# Reshaping a minibinder against a bacterial restriction endonuclease

The starting design was a helical minibinder of 81 residues that rested its first and third helices against a bacterial restriction endonuclease. All structures and effects described here were computed, by predicting each complex and assessing its interface, rather than measured.

Target: MAANEGDRFRDQVAAFLRAVRKDVDVEVLLGHKRVDIVWRRQEFGNKARVVAIECKKYSRALSLEQVSGIWADYSALYDQHLIDEVLLITSQDISATAKGYANGMRALSY

Starting binder: SLEAVEAYYDRWAAERGLKGILEHSPAIQRILKRYNNPNASPRIKEALVNRFIIRVIRSMAGAPDAEDDAEEEEEEEEEEQ

Computed backbone of the complex, before any changes:
Amino acid sequence: MAANEGDRFRDQVAAFLRAVRKDVDVEVLLGHKRVDIVWRRQEFGNKARVVAIECKKYSRALSLEQVSGIWADYSALYDQHLIDEVLLITSQDISATAKGYANGMRALSY
Amino acid sequence: SLEAVEAYYDRWAAERGLKGILEHSPAIQRILKRYNNPNASPRIKEALVNRFIIRVIRSMAGAPDAEDDAEEEEEEEEEEQ
Repeated sequence: MAANEGDRFRDQVAAFLRAVRKDVDVEVLLGHKRVDIVWRRQEFGNKARVVAIECKKYSRALSLEQVSGIWADYSALYDQHLIDEVLLITSQDISATAKGYANGMRALSY
Repeated sequence: SLEAVEAYYDRWAAERGLKGILEHSPAIQRILKRYNNPNASPRIKEALVNRFIIRVIRSMAGAPDAEDDAEEEEEEEEEEQ
């Protein structure tokens, strides 16, 4: 398999999530952006929460600039009500400054 | 079900020589304790399965989970409220 490590990790996450949950889609065009993984997480009260999953397999913790850039890629989708949350999955932690940024937002989980 | 998630992860980990990671995670053990509570409603159990799935995904990423997260534990507790 010649895919890079990021693509392999994303594919593993997608395969696992689809094996254990319904309503998981891959390579979904939402508005202007192709989102790698969309999980419509069932919530009580008749409404699924639409979770976009961003997988980053880097050798170092993500900086504030990297985390804010990721959010900026999704922010229009959030504003248009196409997603409810971005779930950031990383192999390393994110920086303390990036945590401060993400903690001020209810729509970005790490 | 939570058992299906565990079975998938156990197989995935065995193929890679990573056995026992879930057994030693305090966050995972807390989820299991709450899931096995006979008073837990189906709503609470479903939320716990979703939390468990997310923890498994983070383990697959290689993220450390035992030393790090007062923040993770706080989020777990509040989600159940």

Binder helix 3 laid Ile53, Ile54, Val56, Ile57, Met60 and Ala61 along a hydrophobic patch that included the target's Phe9, Val13, Phe16, Trp39, Leu87 and Ile89. Nearby, binder Glu46 and Asn50 made polar contacts with target Arg21. Each mutant was built from and compared with the best design so far, called the reference.

## Y8M, V56W and E71F

Binder Tyr8 in helix 1 and Val56 both touched target Phe16, while Glu71 in helix 4 only grazed the target. The mutant ranked far lower and could not be placed reliably. Tryptophan may have crowded target Phe16, or the tyrosine ring may have been missed.

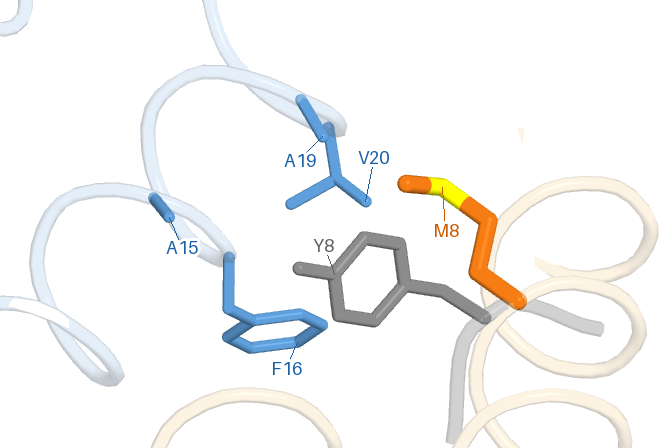
Y8M overlaid on the earlier pose, with the old side chain gray, the new one orange, and target residues including Phe16 and Ala19 blue. These views use one predicted model apiece and draw its polar contacts as dashes; some don't hold up in repeat predictions, and the text doesn't count them.

## R16E and I53F

Binder Arg16 brushed target Gln12, and binder Ile53 lay against target Phe16, Val20 and Arg21. The predicted effect was strongly negative. No dependable pose emerged, perhaps because a rigid ring fitted poorly in the middle of the interface.

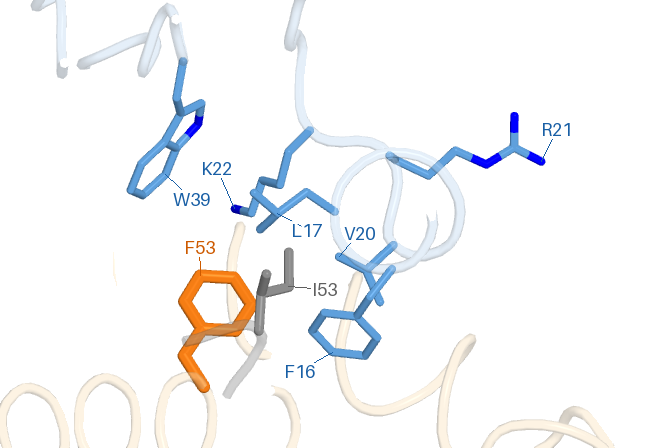
I53F near target Phe16, Val20 and Trp39.

## I57M and E71A

Binder Ile57 sat among target Val13, Phe16 and Ile89, whereas binder Glu71 was peripheral. These changes were expected to help, and the mutant became the reference. Met57 kept those partners and also reached the target's Ile53, while Ala71 made no lasting contact. The longer, flexible methionine probably filled the pocket better, though it was not tested alone.

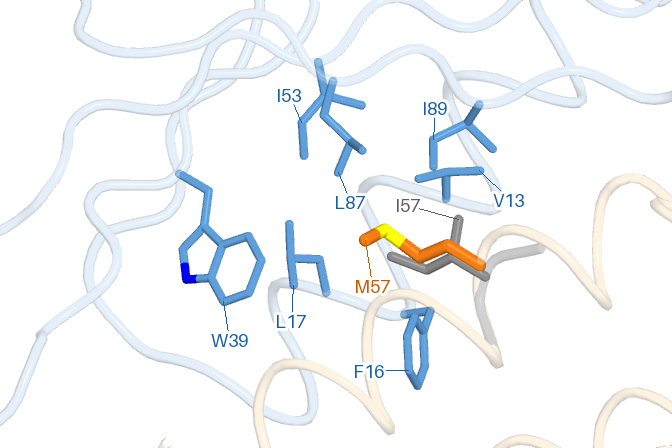
I57M among target Val13, Phe16, Ile53 and Ile89.

## V5I, E46Q and E75A

On the binder, Val5 touched target Phe16 and Val20, Glu46 formed a salt bridge with target Arg21, and Glu75 had no regular partner. This mutant ranked higher, and all three changes were kept.

Ile5 retained valine's contacts and Ala75 stayed free. Gln46 and binder Asn50 left target Arg21 to hydrogen-bond with the backbone of target Gln42. A neutral amide may also sit more comfortably than a carboxylate beside target Glu43, which Gln46 now touched.

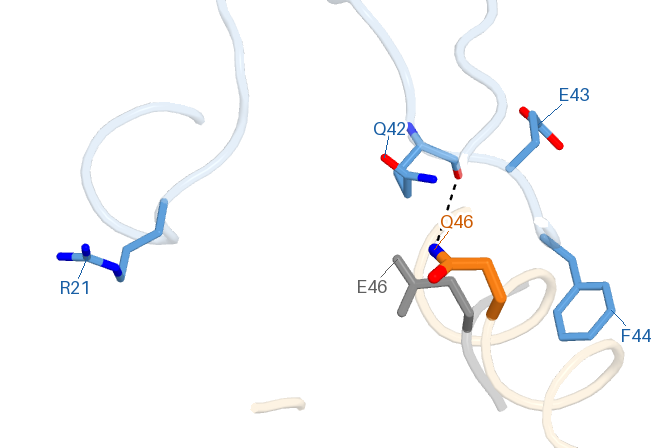
E46Q with target Arg21, Gln42 and Glu43.

## N50Q, I53M and A61L

Binder Asn50 bonded to the target Gln42 backbone, binder Ile53 met target Phe16, Lys22 and Trp39, and binder Ala61 fitted against target Phe9 and Ser91. A much weaker binder was expected. The pose shifted, with Gln50 bonding to target Arg41, Met53 reaching target Leu17 and Leu61 meeting target Gln12. Together, the longer side chains may have displaced helix 3.

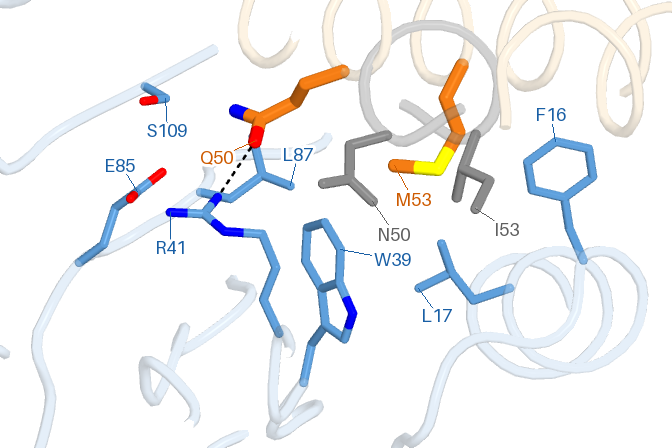
I53M and N50Q near target Phe16, Leu17, Trp39 and Arg41.

## A66P and E74A

Neither Ala66, in a binder loop, nor Glu74, in helix 4, consistently touched the target. The predicted effect was positive, making this the new reference. The new residues also stayed clear, but binder Arg58 gained a hydrogen bond to the target Leu88 backbone and contact with target Ile89. Any benefit was probably indirect, perhaps from proline stiffening the loop.

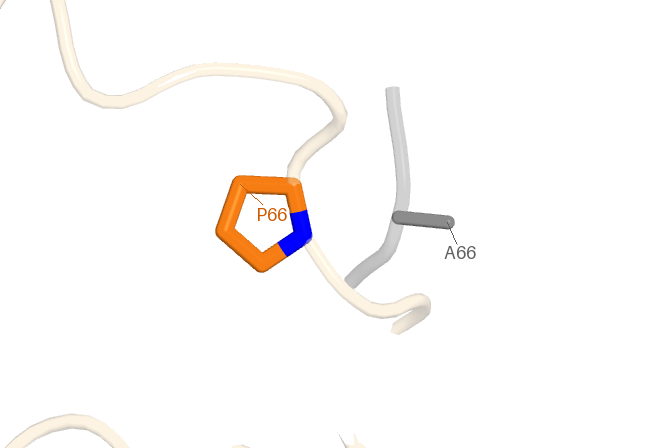
A66P, with no target residue close enough to draw.

## I54V, S59L and A63G

Binder Ile54 leaned on target Trp39 and Leu87, binder Ser59 had no stable partner, and loop residue Ala63 skimmed target Thr90 and Ser91. The combination was expected to hurt badly. In a shifted pose, Val54 left target Trp39, and the hydrogen bonds to target Gln42 disappeared. A smaller anchor and looser loop may have let the helix slide.

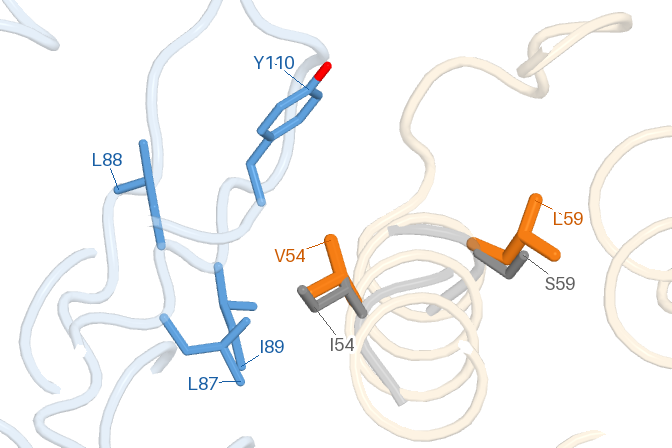
I54V and S59L with target Leu87, Ile89 and Tyr110, the old binder overlaid on the new pose.

## S1D and A27S

The binder's N-terminal Ser1 and helix 2 residue Ala27 both lay outside the interface. The mutant ranked far below the reference. Asp1 gained a salt bridge to target Lys22 and Ser27 remained unengaged, so the contacts did not explain the drop.

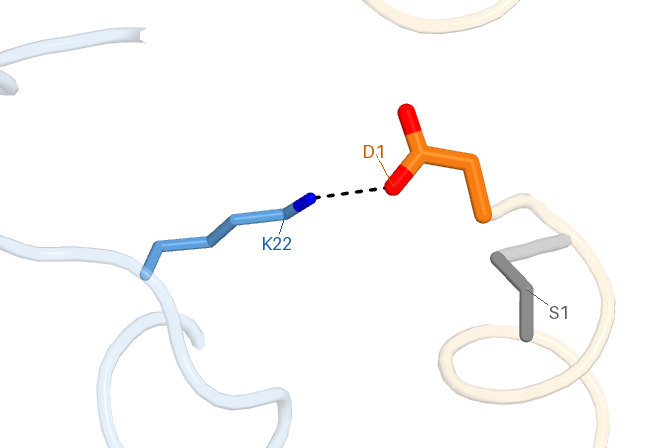
S1D beside target Lys22, the old binder overlaid on the new pose.

## S1D and A63G

Binder Ser1 was free, and Ala63 lightly touched target Thr90 and Ser91. The predicted effect was large and negative. Asp1 paired with target Lys22, but the binder moved, losing its Arg43 contact with target Phe44 and its Gln46 bond to target Gln42. The new charge pair or a more flexible loop could have favored a poorer placement.

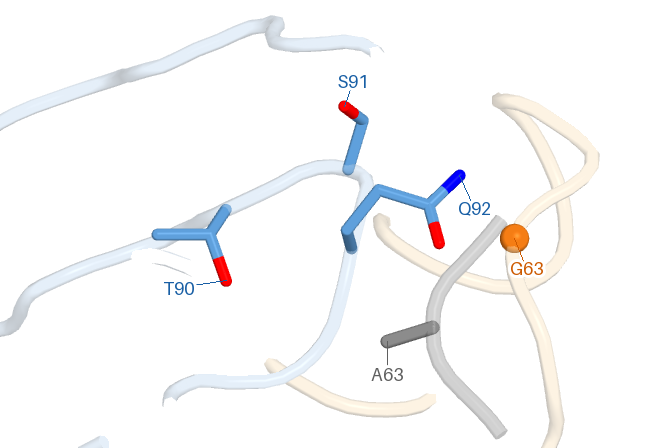
A63G near target Thr90, Ser91 and Gln92.

## S1D and D65E

Binder Ser1 and loop residue Asp65 lacked persistent target contacts. This mutant was expected to be a weaker binder. Asp1 now paired with target Arg21, while Glu65 found no partner. The cause was unclear, although every mutant carrying Asp1 had gained a salt bridge and still lost ground.

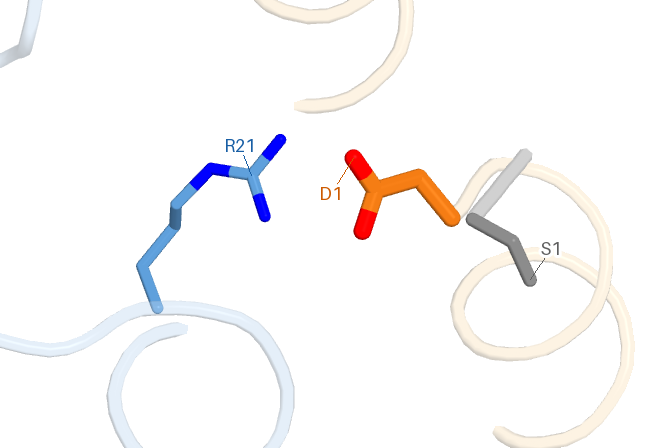
S1D beside target Arg21.

## I54V and S59L

In helix 3, Ile54 contacted target Trp39 and Leu87, while Ser59 was uninvolved. The pair ranked lower. Val54 kept both partners, possibly less snugly, and Leu59 added none. The loss had been larger with A63G included, suggesting that glycine did additional harm in that combination.

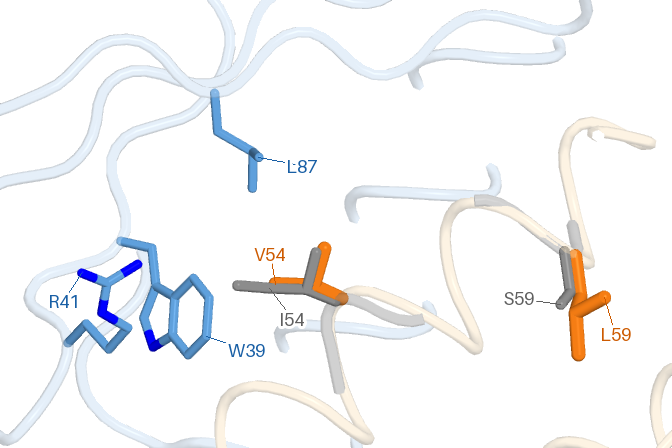
I54V and S59L with target Trp39, Arg41 and Leu87.

## N50V and A61N

Binder Asn50 touched target Arg41 and bonded to target Gln42, while binder Ala61 adjoined target Phe9 and Ser91. Replacing them was expected to hurt considerably. Asn61 bonded to the backbone of target Lys56 and Ile89, but Val50 could not keep asparagine's hydrogen bond, and binder Ile54 lost target Trp39. The new bonds may not have repaid the cost of burying a polar group.

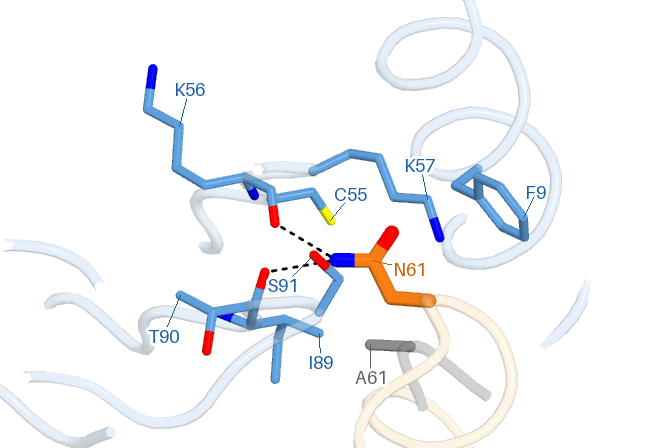
A61N near target Phe9, Lys56 and Ile89.

## I54A and M57K

Binder Ile54 covered target Trp39 and Leu87, and Met57 filled the target pocket of Val13, Phe16, Leu17, Ile53 and Ile89. The predicted effect was severely negative, with no credible placement. Trimming one hydrophobic anchor and charging another probably undermined the interface core.

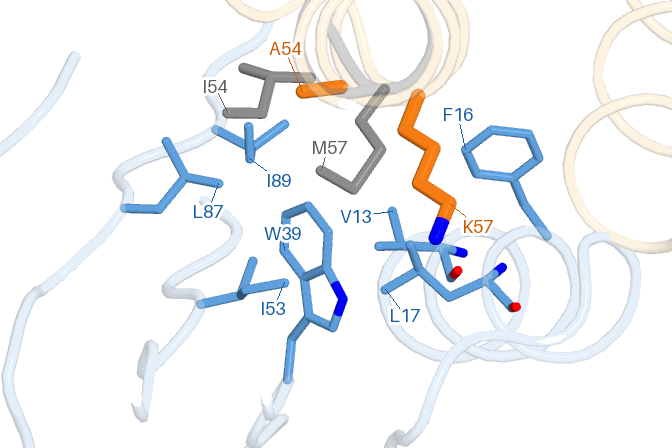
M57K and I54A overlaid on the earlier pose, near target Phe16, Trp39 and Ile89.

## R43V and I53A

Binder Arg43 rested on target Phe44, and binder Ile53 spanned target Phe16 and Trp39. This mutant ranked much lower. Val43 kept its partner, but Ala53 reached only target Phe16, and binder Met57 lost target Ile53. Alanine was plausibly too short to bridge the aromatic rings.

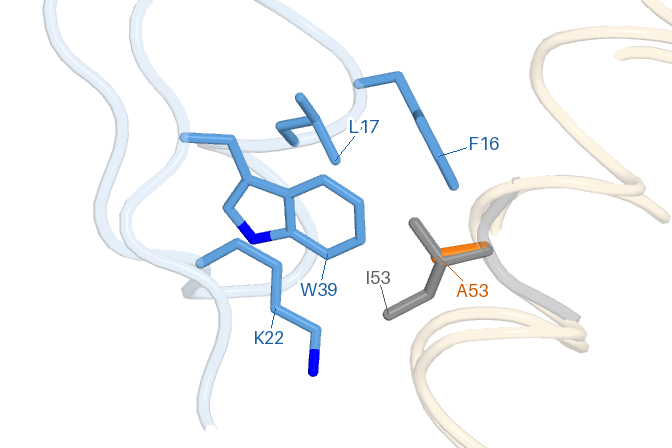
I53A near target Phe16 and Trp39.

## I5L, M57D and G62E

On the binder, Ile5 met target Phe16 and Val20, Met57 occupied its pocket, and Gly62 grazed target Ser91. The mutant was expected to be a far weaker binder, and its pose was uncertain. As with lysine, placing aspartate's charge in a hydrophobic pocket was the likeliest problem.

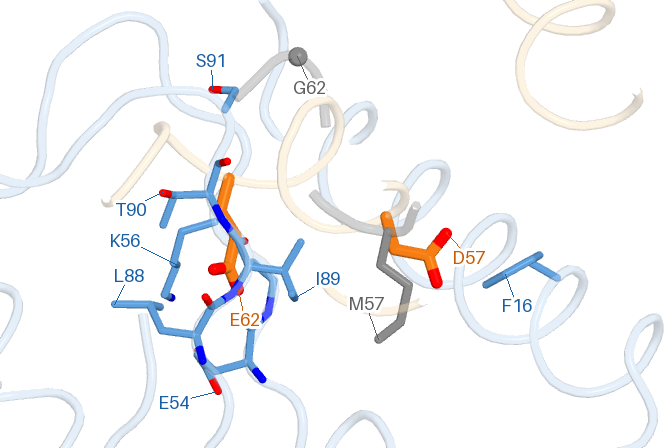
M57D and G62E overlaid on the earlier pose, near target Phe16, Ile89 and Ser91.

## Y8T, G62S and E78Y

Binder Tyr8 lay over target Phe16 and Ala19, Gly62 bordered target Ser91, and Glu78 in helix 4 formed a salt bridge with target Arg106. These changes were expected to hurt greatly. Thr8 traded target Ala19 for Val20, Ser62 changed little, and Tyr78 lost the bridge. Binder Ile53, Met57 and Arg58 also lost contacts, suggesting wider loosening.

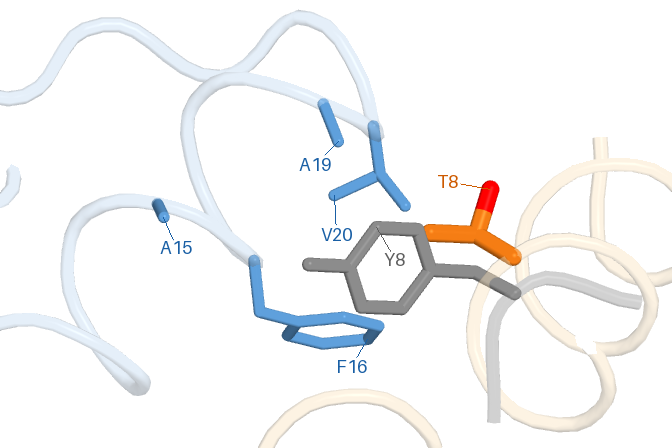
Y8T near target Phe16, Ala19 and Val20.

## Y8M, R43W and A61L

Binder Tyr8, Arg43 and Ala61 touched target Phe16, Phe44 and Phe9, respectively. The result ranked far lower. Met8 lost target Phe16, Trp43 hardly reached its partner, and Leu61 met target Phe9 and Val13. Binder Ile53 and Ile54 both left target Trp39, so added bulk may have lifted helix 3.

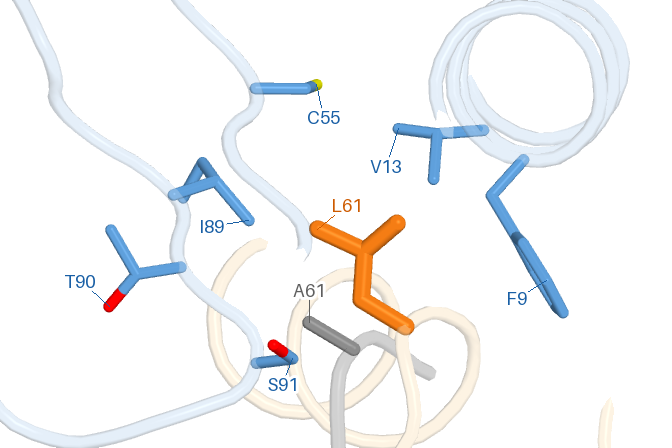
A61L near target Phe9, Val13 and Ser91.

## The final design: V5I, E46Q, I57M, A66P, E71A, E74A and E75A

The best design was the reference established by A66P and E74A. It ranked far higher than the start and had a confidently predicted interface.

Final binder: SLEAIEAYYDRWAAERGLKGILEHSPAIQRILKRYNNPNASPRIKQALVNRFIIRVMRSMAGAPDPEDDAAEEAAEEEEEQ

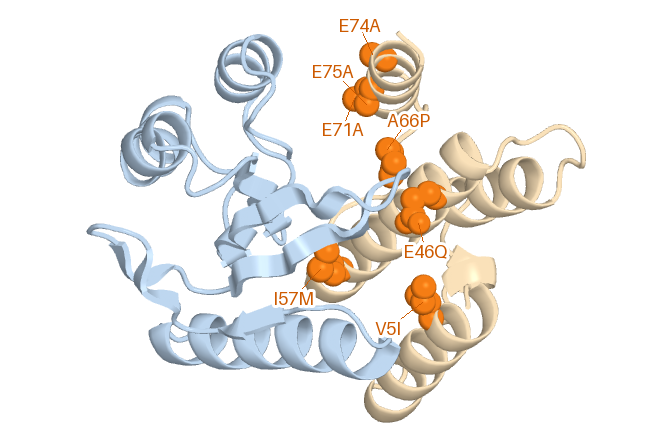
The final complex, with the target pale blue, the binder pale orange and changed side chains as orange spheres.

## What this target wants

The predictions favored a hydrophobic face on binder helix 3: flexible methionine at 57 for the pocket, isoleucines at 53 and 54 against target Trp39, and small alanine at 61. Binder Ile5, Tyr8, Val56 and Met60 completed the cover over target Phe16.

Around that core, they favored amides at binder positions 46 and 50 and arginine at 58 for bonding to the target backbone, an acid at 78 facing target Arg106, and proline in the loop at 66.

Because changes came in groups, individual lessons remain inferences. Still, the predictions argued against charge at binder position 57, resizing 53, shrinking 54, enlarging 56 or 61, replacing Tyr8, and introducing Gly63 or Asp1. They favored keeping the core seated over adding polar contacts at its edge.